Substitutions in a nanobody designed against a bacterial effector binding domain

The starting design was a 121-residue nanobody modelled against a helix and neighbouring loops of a bacterial transcription activator effector binding domain-containing protein from Pseudomonadota. All structures and outcomes here were computed, and none was measured.

Target sequence: MDRKTVEPMTVLYATQELTIPEVGRYAEKYLPELMAQAKQRDLKVVGPWVFISYQLPKNGKDRYRVEFCLPIAPADNPVAGAFPIKSLGQFSCAFVPYHGGLRQLFSQGYQPLVRDMVAAKMAFTGESREVYHAWNGPNSPDNRVEIQFGVA

Starting nanobody: EVQLVESGGGVVQPGGSLRLSCAASGFTISDAVMSWVRQAPGKGPEWVSSIISIFDLTLYADSVKGRFTISRDNSKNTLYLQMNSLRPEDTALYYCARDKNLFSLSDFDVSSQGTLVTVSS

Co-folded model of the target and the binder:
Amino acid sequence: MDRKTVEPMTVLYATQELTIPEVGRYAEKYLPELMAQAKQRDLKVVGPWVFISYQLPKNGKDRYRVEFCLPIAPADNPVAGAFPIKSLGQFSCAFVPYHGGLRQLFSQGYQPLVRDMVAAKMAFTGESREVYHAWNGPNSPDNRVEIQFGVA
Amino acid sequence: EVQLVESGGGVVQPGGSLRLSCAASGFTISDAVMSWVRQAPGKGPEWVSSIISIFDLTLYADSVKGRFTISRDNSKNTLYLQMNSLRPEDTALYYCARDKNLFSLSDFDVSSQGTLVTVSS
């Protein structure tokens, strides 16, 4: 586990209240729509997908809010469209890389991060993020996901 | 109505063992973050152990690591603390609690009344 401050970014995004098992289905819905919107509105994509979770739940049954974010270059006068644009401020986080399929993301990615944060007595802010540096399908061993937990 | 009822406390000699139980009603323990906390006479609460099911994670305070084991039985909706190699400094009121947040481990929304564990020769 390491710590960093993520620099501010501008995102084109969709928001959805969902349960943990539903994330994949909503990602399949929103990601192509967001890419099409970026192209249609002449927005320059500058980074990997960022999924932001607000109050990640204790179980797979509780509903919570996720933002599916596409980082874009700032634009002086962006054309309005179906999805909003916002600025994200600095984000102080503890983070860990995860390499592998999504089936073991929680038990092998999230687990060591949470263990280390508890050992270090870090205070979770309630905002967490998944940054998809590489995506090769849900079961691919070549996925690269960065798990970020907000810290005070 | 949400309740936690603990049992299994008592008097034991140093080096002995006890198993604490915490029966939950009104919620499913596998859907929650569950903790054991202790309070020694004249001291504040001390976190002992937690189980965070969604991450398949058990956690222990350094003072009990290797001696205590947290577990659960979902069919009985019951949390356990197996305490081995007990020391006089383990003497405390032990209670179980449900964490209000994912892993704050100090902000509980439900707690049991507590069961006394006394370790003395």

Residues were numbered sequentially along each chain, not by an antibody scheme. Binder Phe55, Leu57 and Leu59 lay along the target helix between Phe106 and Val118, while binder Phe103 reached from that helix to target Phe124 and Phe149. Binder Asp31, Val33, Ile54, Asp99 and Leu102 met the target loop carrying Lys58, Asn59 and Lys61. Each trial altered the best design so far, called the parent sequence.

Trial 1, Leu102Val, shortened a CDR3 side chain that rested against target Lys58. Predicted affinity was much lower, and the nanobody could not be placed with confidence. Valine, which branches close to the backbone, may have lacked the reach of leucine.

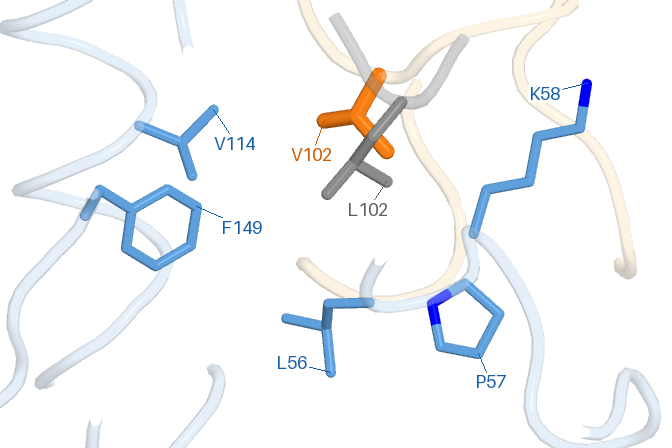
Leu102Val near target Leu56, Pro57 and Lys58, with the old side chain in gray, the new one in orange and target residues in blue. Here and below, any dashes link polar atoms that lie close in one sampled model; the text follows the consensus of the predictions, so the two can differ.

Trial 2 changed the same neighbour of target Lys58 through Leu102Glu. This variant was far less likely to bind, by the model, and had no reliable binding position. Although glutamate can pair with lysine, the site probably favoured nonpolar contact with the lysine's hydrocarbon stem.

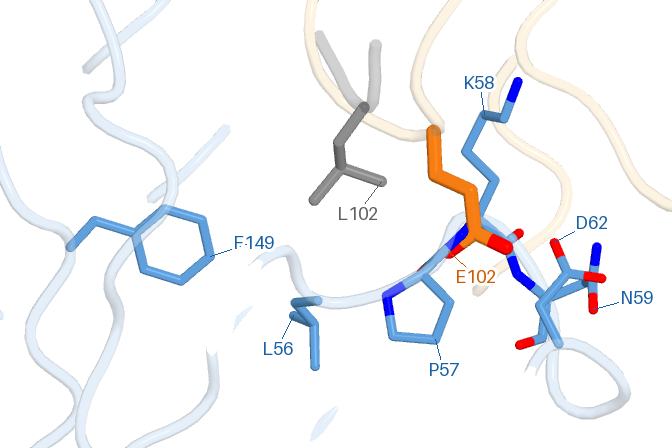
Leu102Glu beside target Lys58, Asn59 and Asp62.

In trial 3, Asp31Ser replaced a CDR1 residue that formed a salt bridge with target Lys61 and a backbone hydrogen bond with target Asn59. The variant was expected to be a much weaker binder. Its contacts were uncertain, but neutral serine could not have kept the charge pairing, a plausible cause.

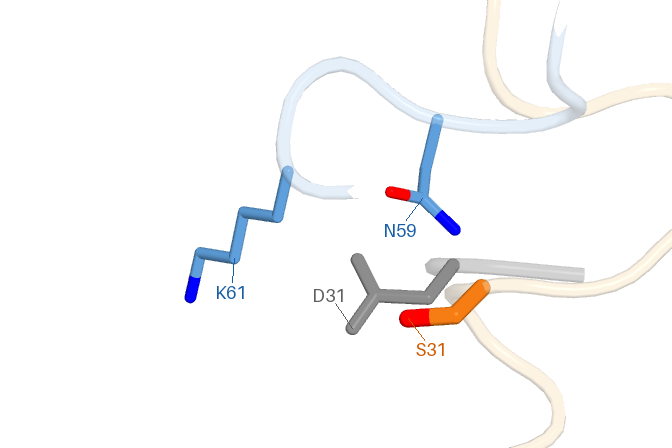
Asp31Ser with target Asn59 and Lys61.

Trial 4 combined Asp56Ala and Phe103Tyr. The aspartate had a backbone hydrogen bond with target Gln111, and the phenylalanine touched target Val114, Met117, Val118, Phe124 and Phe149. Predicted affinity fell sharply, and no dependable complex emerged. A hydroxyl could be costly among those nonpolar residues, though the two effects were not separated.

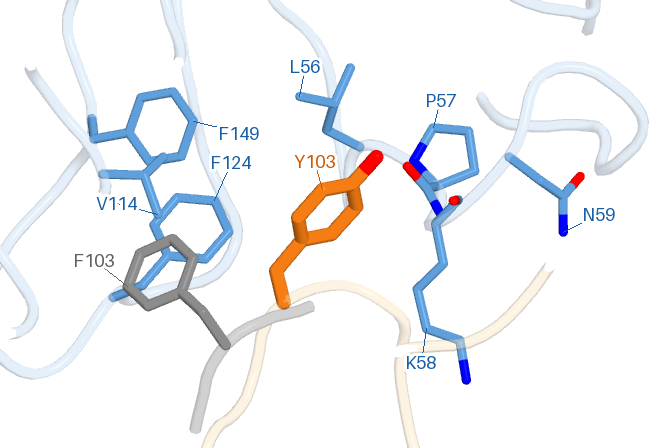
Phe103Tyr with target Val114, Phe124 and Phe149.

Trial 5, Leu59Gly, removed a side chain lying against Arg115 and Val118 of the target helix. The model made binding much less likely and left the orientation unresolved. Lost packing and a more flexible backbone could both have contributed.

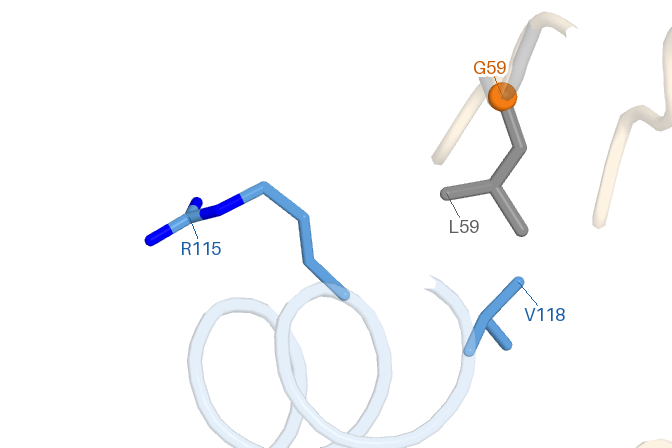
Leu59Gly beside target Arg115 and Val118.

Trial 6 introduced Phe103Leu where the ring met the nonpolar patch around target Val114, Phe124 and Phe149. Predicted affinity was higher, and the variant became the parent sequence. Leucine kept those contacts while giving up target Met117 and Val118. A smaller, more adaptable hydrophobic group may have fitted more comfortably, although the contacts alone did not explain the gain.

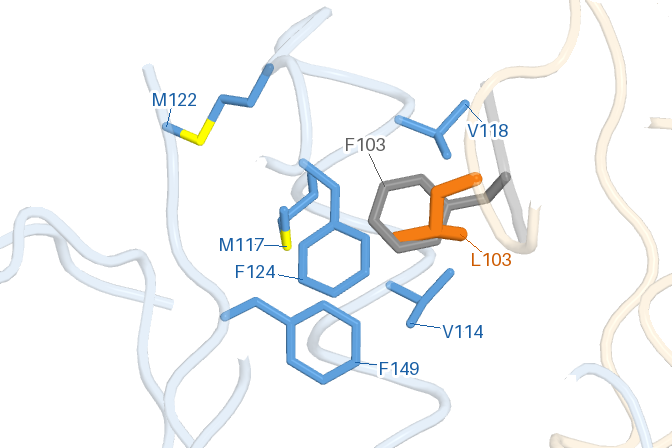
Phe103Leu among target Val114, Met117, Val118, Phe124 and Phe149.

Trial 7 paired Asp56Ser, at the backbone hydrogen bond to target Gln111, with Leu105Ala, at a contact with target Val118. A far weaker binder was expected, and its placement was unreliable. Either the missing charge or the shortened nonpolar side chain might have been responsible.

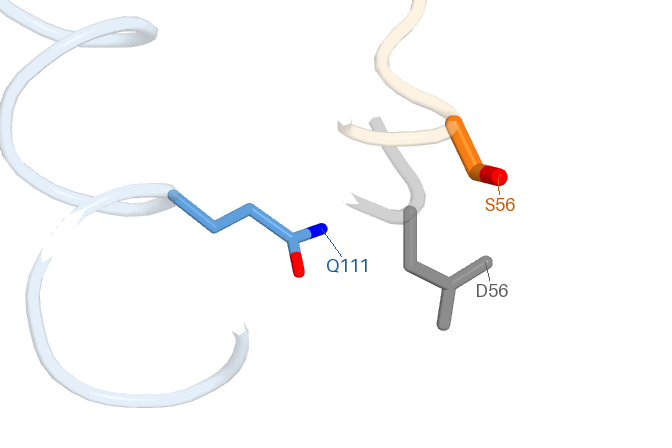
Asp56Ser next to target Gln111.

In trial 8, Leu103Asn put an amide where leucine touched target Val114, Phe124 and Phe149. By the model, binding became far less likely, with no well-defined interface. Because the two side chains are similar in size, the likely penalty was burying a polar group in a hydrophobic patch.

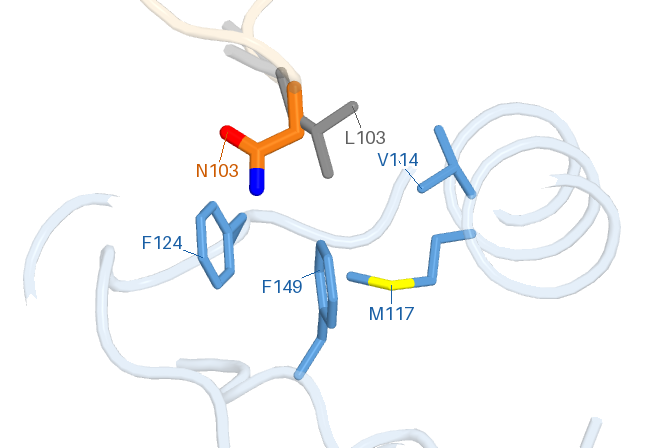
Leu103Asn among target Val114, Met117, Phe124 and Phe149.

Trial 9 made Phe55Met in CDR2, where phenylalanine contacted target Leu56, Phe106, Tyr110, Gln111 and Val114 and had a backbone hydrogen bond to that glutamine. Predicted affinity was far lower, and the new contacts could not be established. Flexible methionine probably substituted poorly for a broad, rigid ring beside the target's aromatic residues.

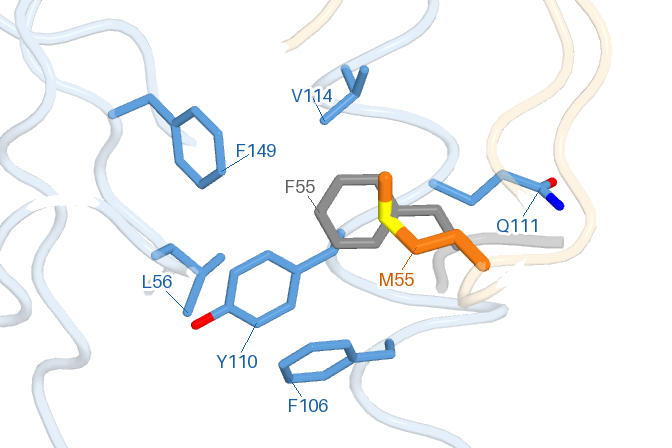
Phe55Met with target Phe106, Tyr110, Gln111 and Val114.

Trial 10, Val33Ile, added one carbon to a side chain touching target Lys58. The variant was expected to bind much more weakly and found no convincing position on the target. There may have been little spare room beside the lysine.

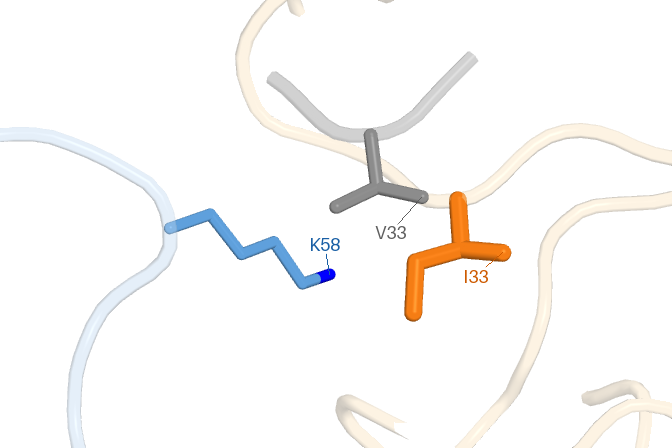
Val33Ile beside target Lys58.

Trial 11 tested Leu102Tyr, at a leucine that now touched target Leu56 as well as Lys58. Modelled binding was much less likely, and the geometry was uncertain. Together with the valine and glutamate results, this suggested a site suited to leucine's particular shape and nonpolar character.

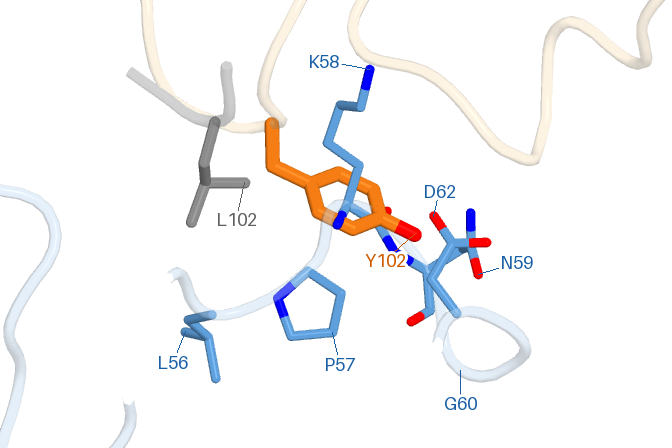
Leu102Tyr along target Leu56, Pro57, Lys58 and Asn59.

Trial 12 joined Lys100Phe with Leu103Val. The binder lysine only grazed target Lys58, whereas the leucine sat against target Val114, Phe124 and Phe149. Predicted affinity dropped steeply, leaving no trustworthy arrangement to inspect. Valine may have been too short for the patch, or the new ring may have disturbed CDR3.

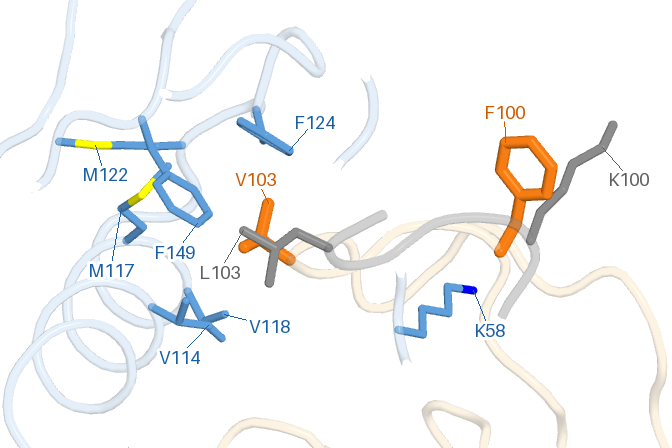
Leu103Val and Lys100Phe with target Lys58, Val114, Phe124 and Phe149.

In trial 13, Ile54Gln altered a CDR2 residue that bridged the target's loop, at Lys58 and Asn59, and its helix, at Phe106. The result was expected to be a much weaker binder and could not be positioned reliably. A polar amide presumably suited the neighbouring aromatic ring less well than a hydrocarbon did.

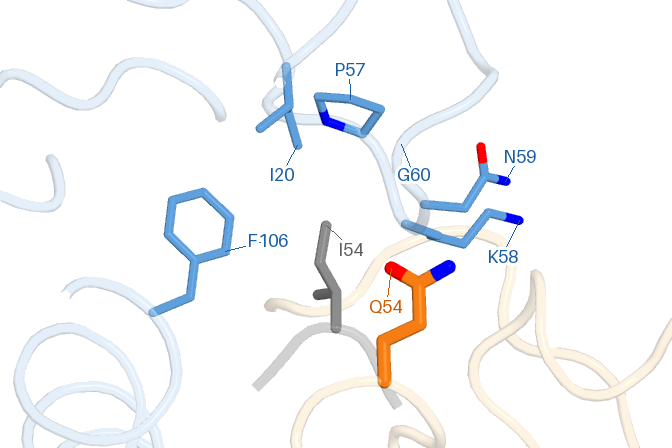
Ile54Gln near target Lys58, Asn59 and Phe106.

Trial 14 combined Ile54Leu, at the contact with target Lys58, Asn59 and Phe106, and Ser104Asn, at a serine with no persistent target partner. The variant was more likely to bind, by the model, and both substitutions entered the parent sequence. Binder Leu54 kept the earlier contacts and reached target Ile20. Binder Asn104 touched target Ala123 and Phe124 and hydrogen bonded to the latter's backbone, while binder Leu103 gained contact with target Met117. Wider nonpolar packing and the new hydrogen bond were both plausible contributors, but neither substitution was tested alone.

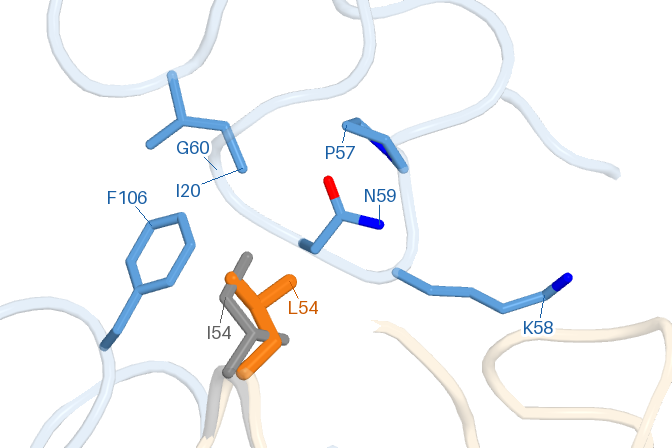
Ile54Leu with target Ile20, Lys58, Asn59 and Phe106.

Trial 15, Ser106Gly, changed a CDR3 residue that made no lasting contact with the target. A stronger binder was expected, and this became the parent sequence. Glycine likewise had no regular partner, and binder Leu105 lost its contact with target Val118. The contacts did not account for the improvement; glycine may have eased the loop's backbone conformation.

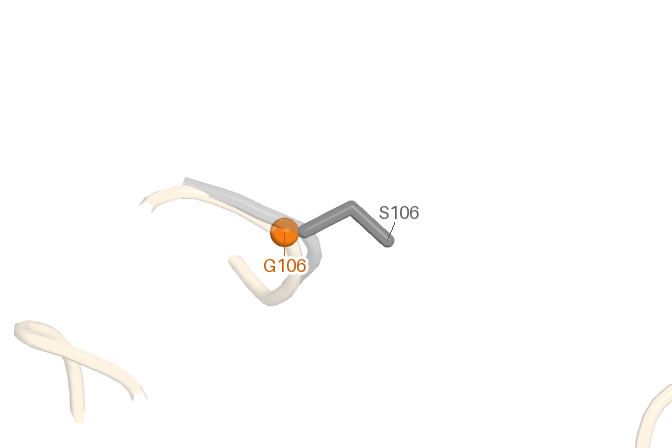
Ser106Gly, with no target residue close enough to be drawn.

Trial 16 made Leu103Tyr, replacing the leucine nestled against target Val114, Met117, Phe124 and Phe149. Predicted affinity was much lower. Tyrosine still touched target Phe124 but otherwise met target Gln55, Leu56 and Gly126, hydrogen bonding to the backbone of that leucine. Binder Val33 parted from target Lys58, binder Asn104 lost its packing and hydrogen bond with target Phe124, and binder Arg98 approached the similarly charged target Lys58. The larger, more polar ring apparently fitted the patch poorly and shifted the interface.

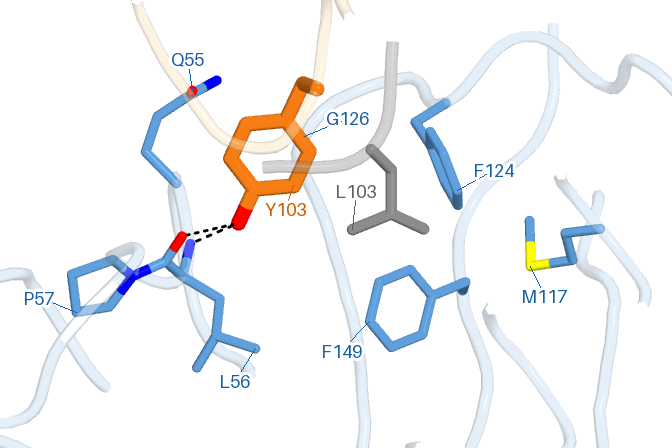
Leu103Tyr with target Gln55, Leu56, Phe124 and Gly126.

Trial 17 coupled Asn104Ser with Asp107Gly. The asparagine touched target Phe124 and bonded to its backbone, while the aspartate had no consistent target contact. The model rated the variant far less likely to bind. Neither new residue engaged the target steadily. Binder Lys100 lost a backbone hydrogen bond to target Lys58, binder Arg98 moved near that positive charge, and binder Leu103 left target Met117. Losing the asparagine's bond may have mattered, as may removing an acidic residue from CDR3.

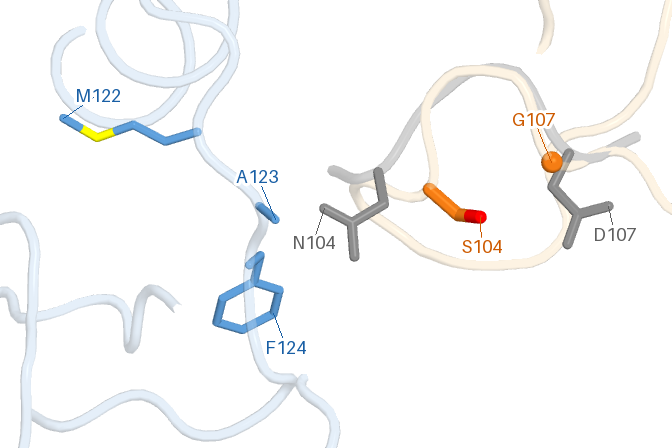
Asn104Ser and Asp107Gly with target Met122, Ala123 and Phe124.

The best design was that of trial 15, carrying Ile54Leu, Phe103Leu, Ser104Asn and Ser106Gly. Its predicted affinity was much higher than that of the starting design, and its interface was modelled with confidence.

Final nanobody: EVQLVESGGGVVQPGGSLRLSCAASGFTISDAVMSWVRQAPGKGPEWVSSIISLFDLTLYADSVKGRFTISRDNSKNTLYLQMNSLRPEDTALYYCARDKNLLNLGDFDVSSQGTLVTVSS

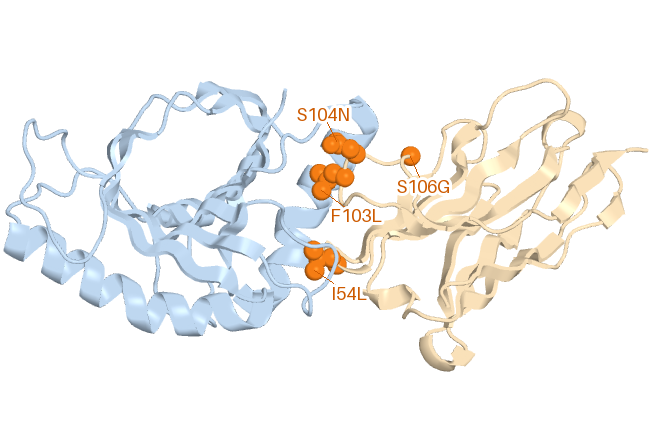
The final complex, with the target in pale blue, the binder in pale orange and side chains that differ from the start as orange spheres.

Overall, the predictions favoured closely fitted hydrophobic side chains on the binder: an aromatic ring at 55 and leucine at 59 along the target helix, leucine at 103 against target Phe124 and Phe149, and valine at 33, leucine at 102 and an aliphatic residue at 54 around target Lys58. They also favoured binder Asp31 opposite target Lys61, and glycine at binder position 106. Support for binder Asn104 and Asp56 came only from paired substitutions. The changes to avoid, by the model, were polar groups at binder positions 54, 102 or 103, extra bulk at 33 or 102, trimming at 59 or 102, and loss of the ring at 55 or the charge at 31.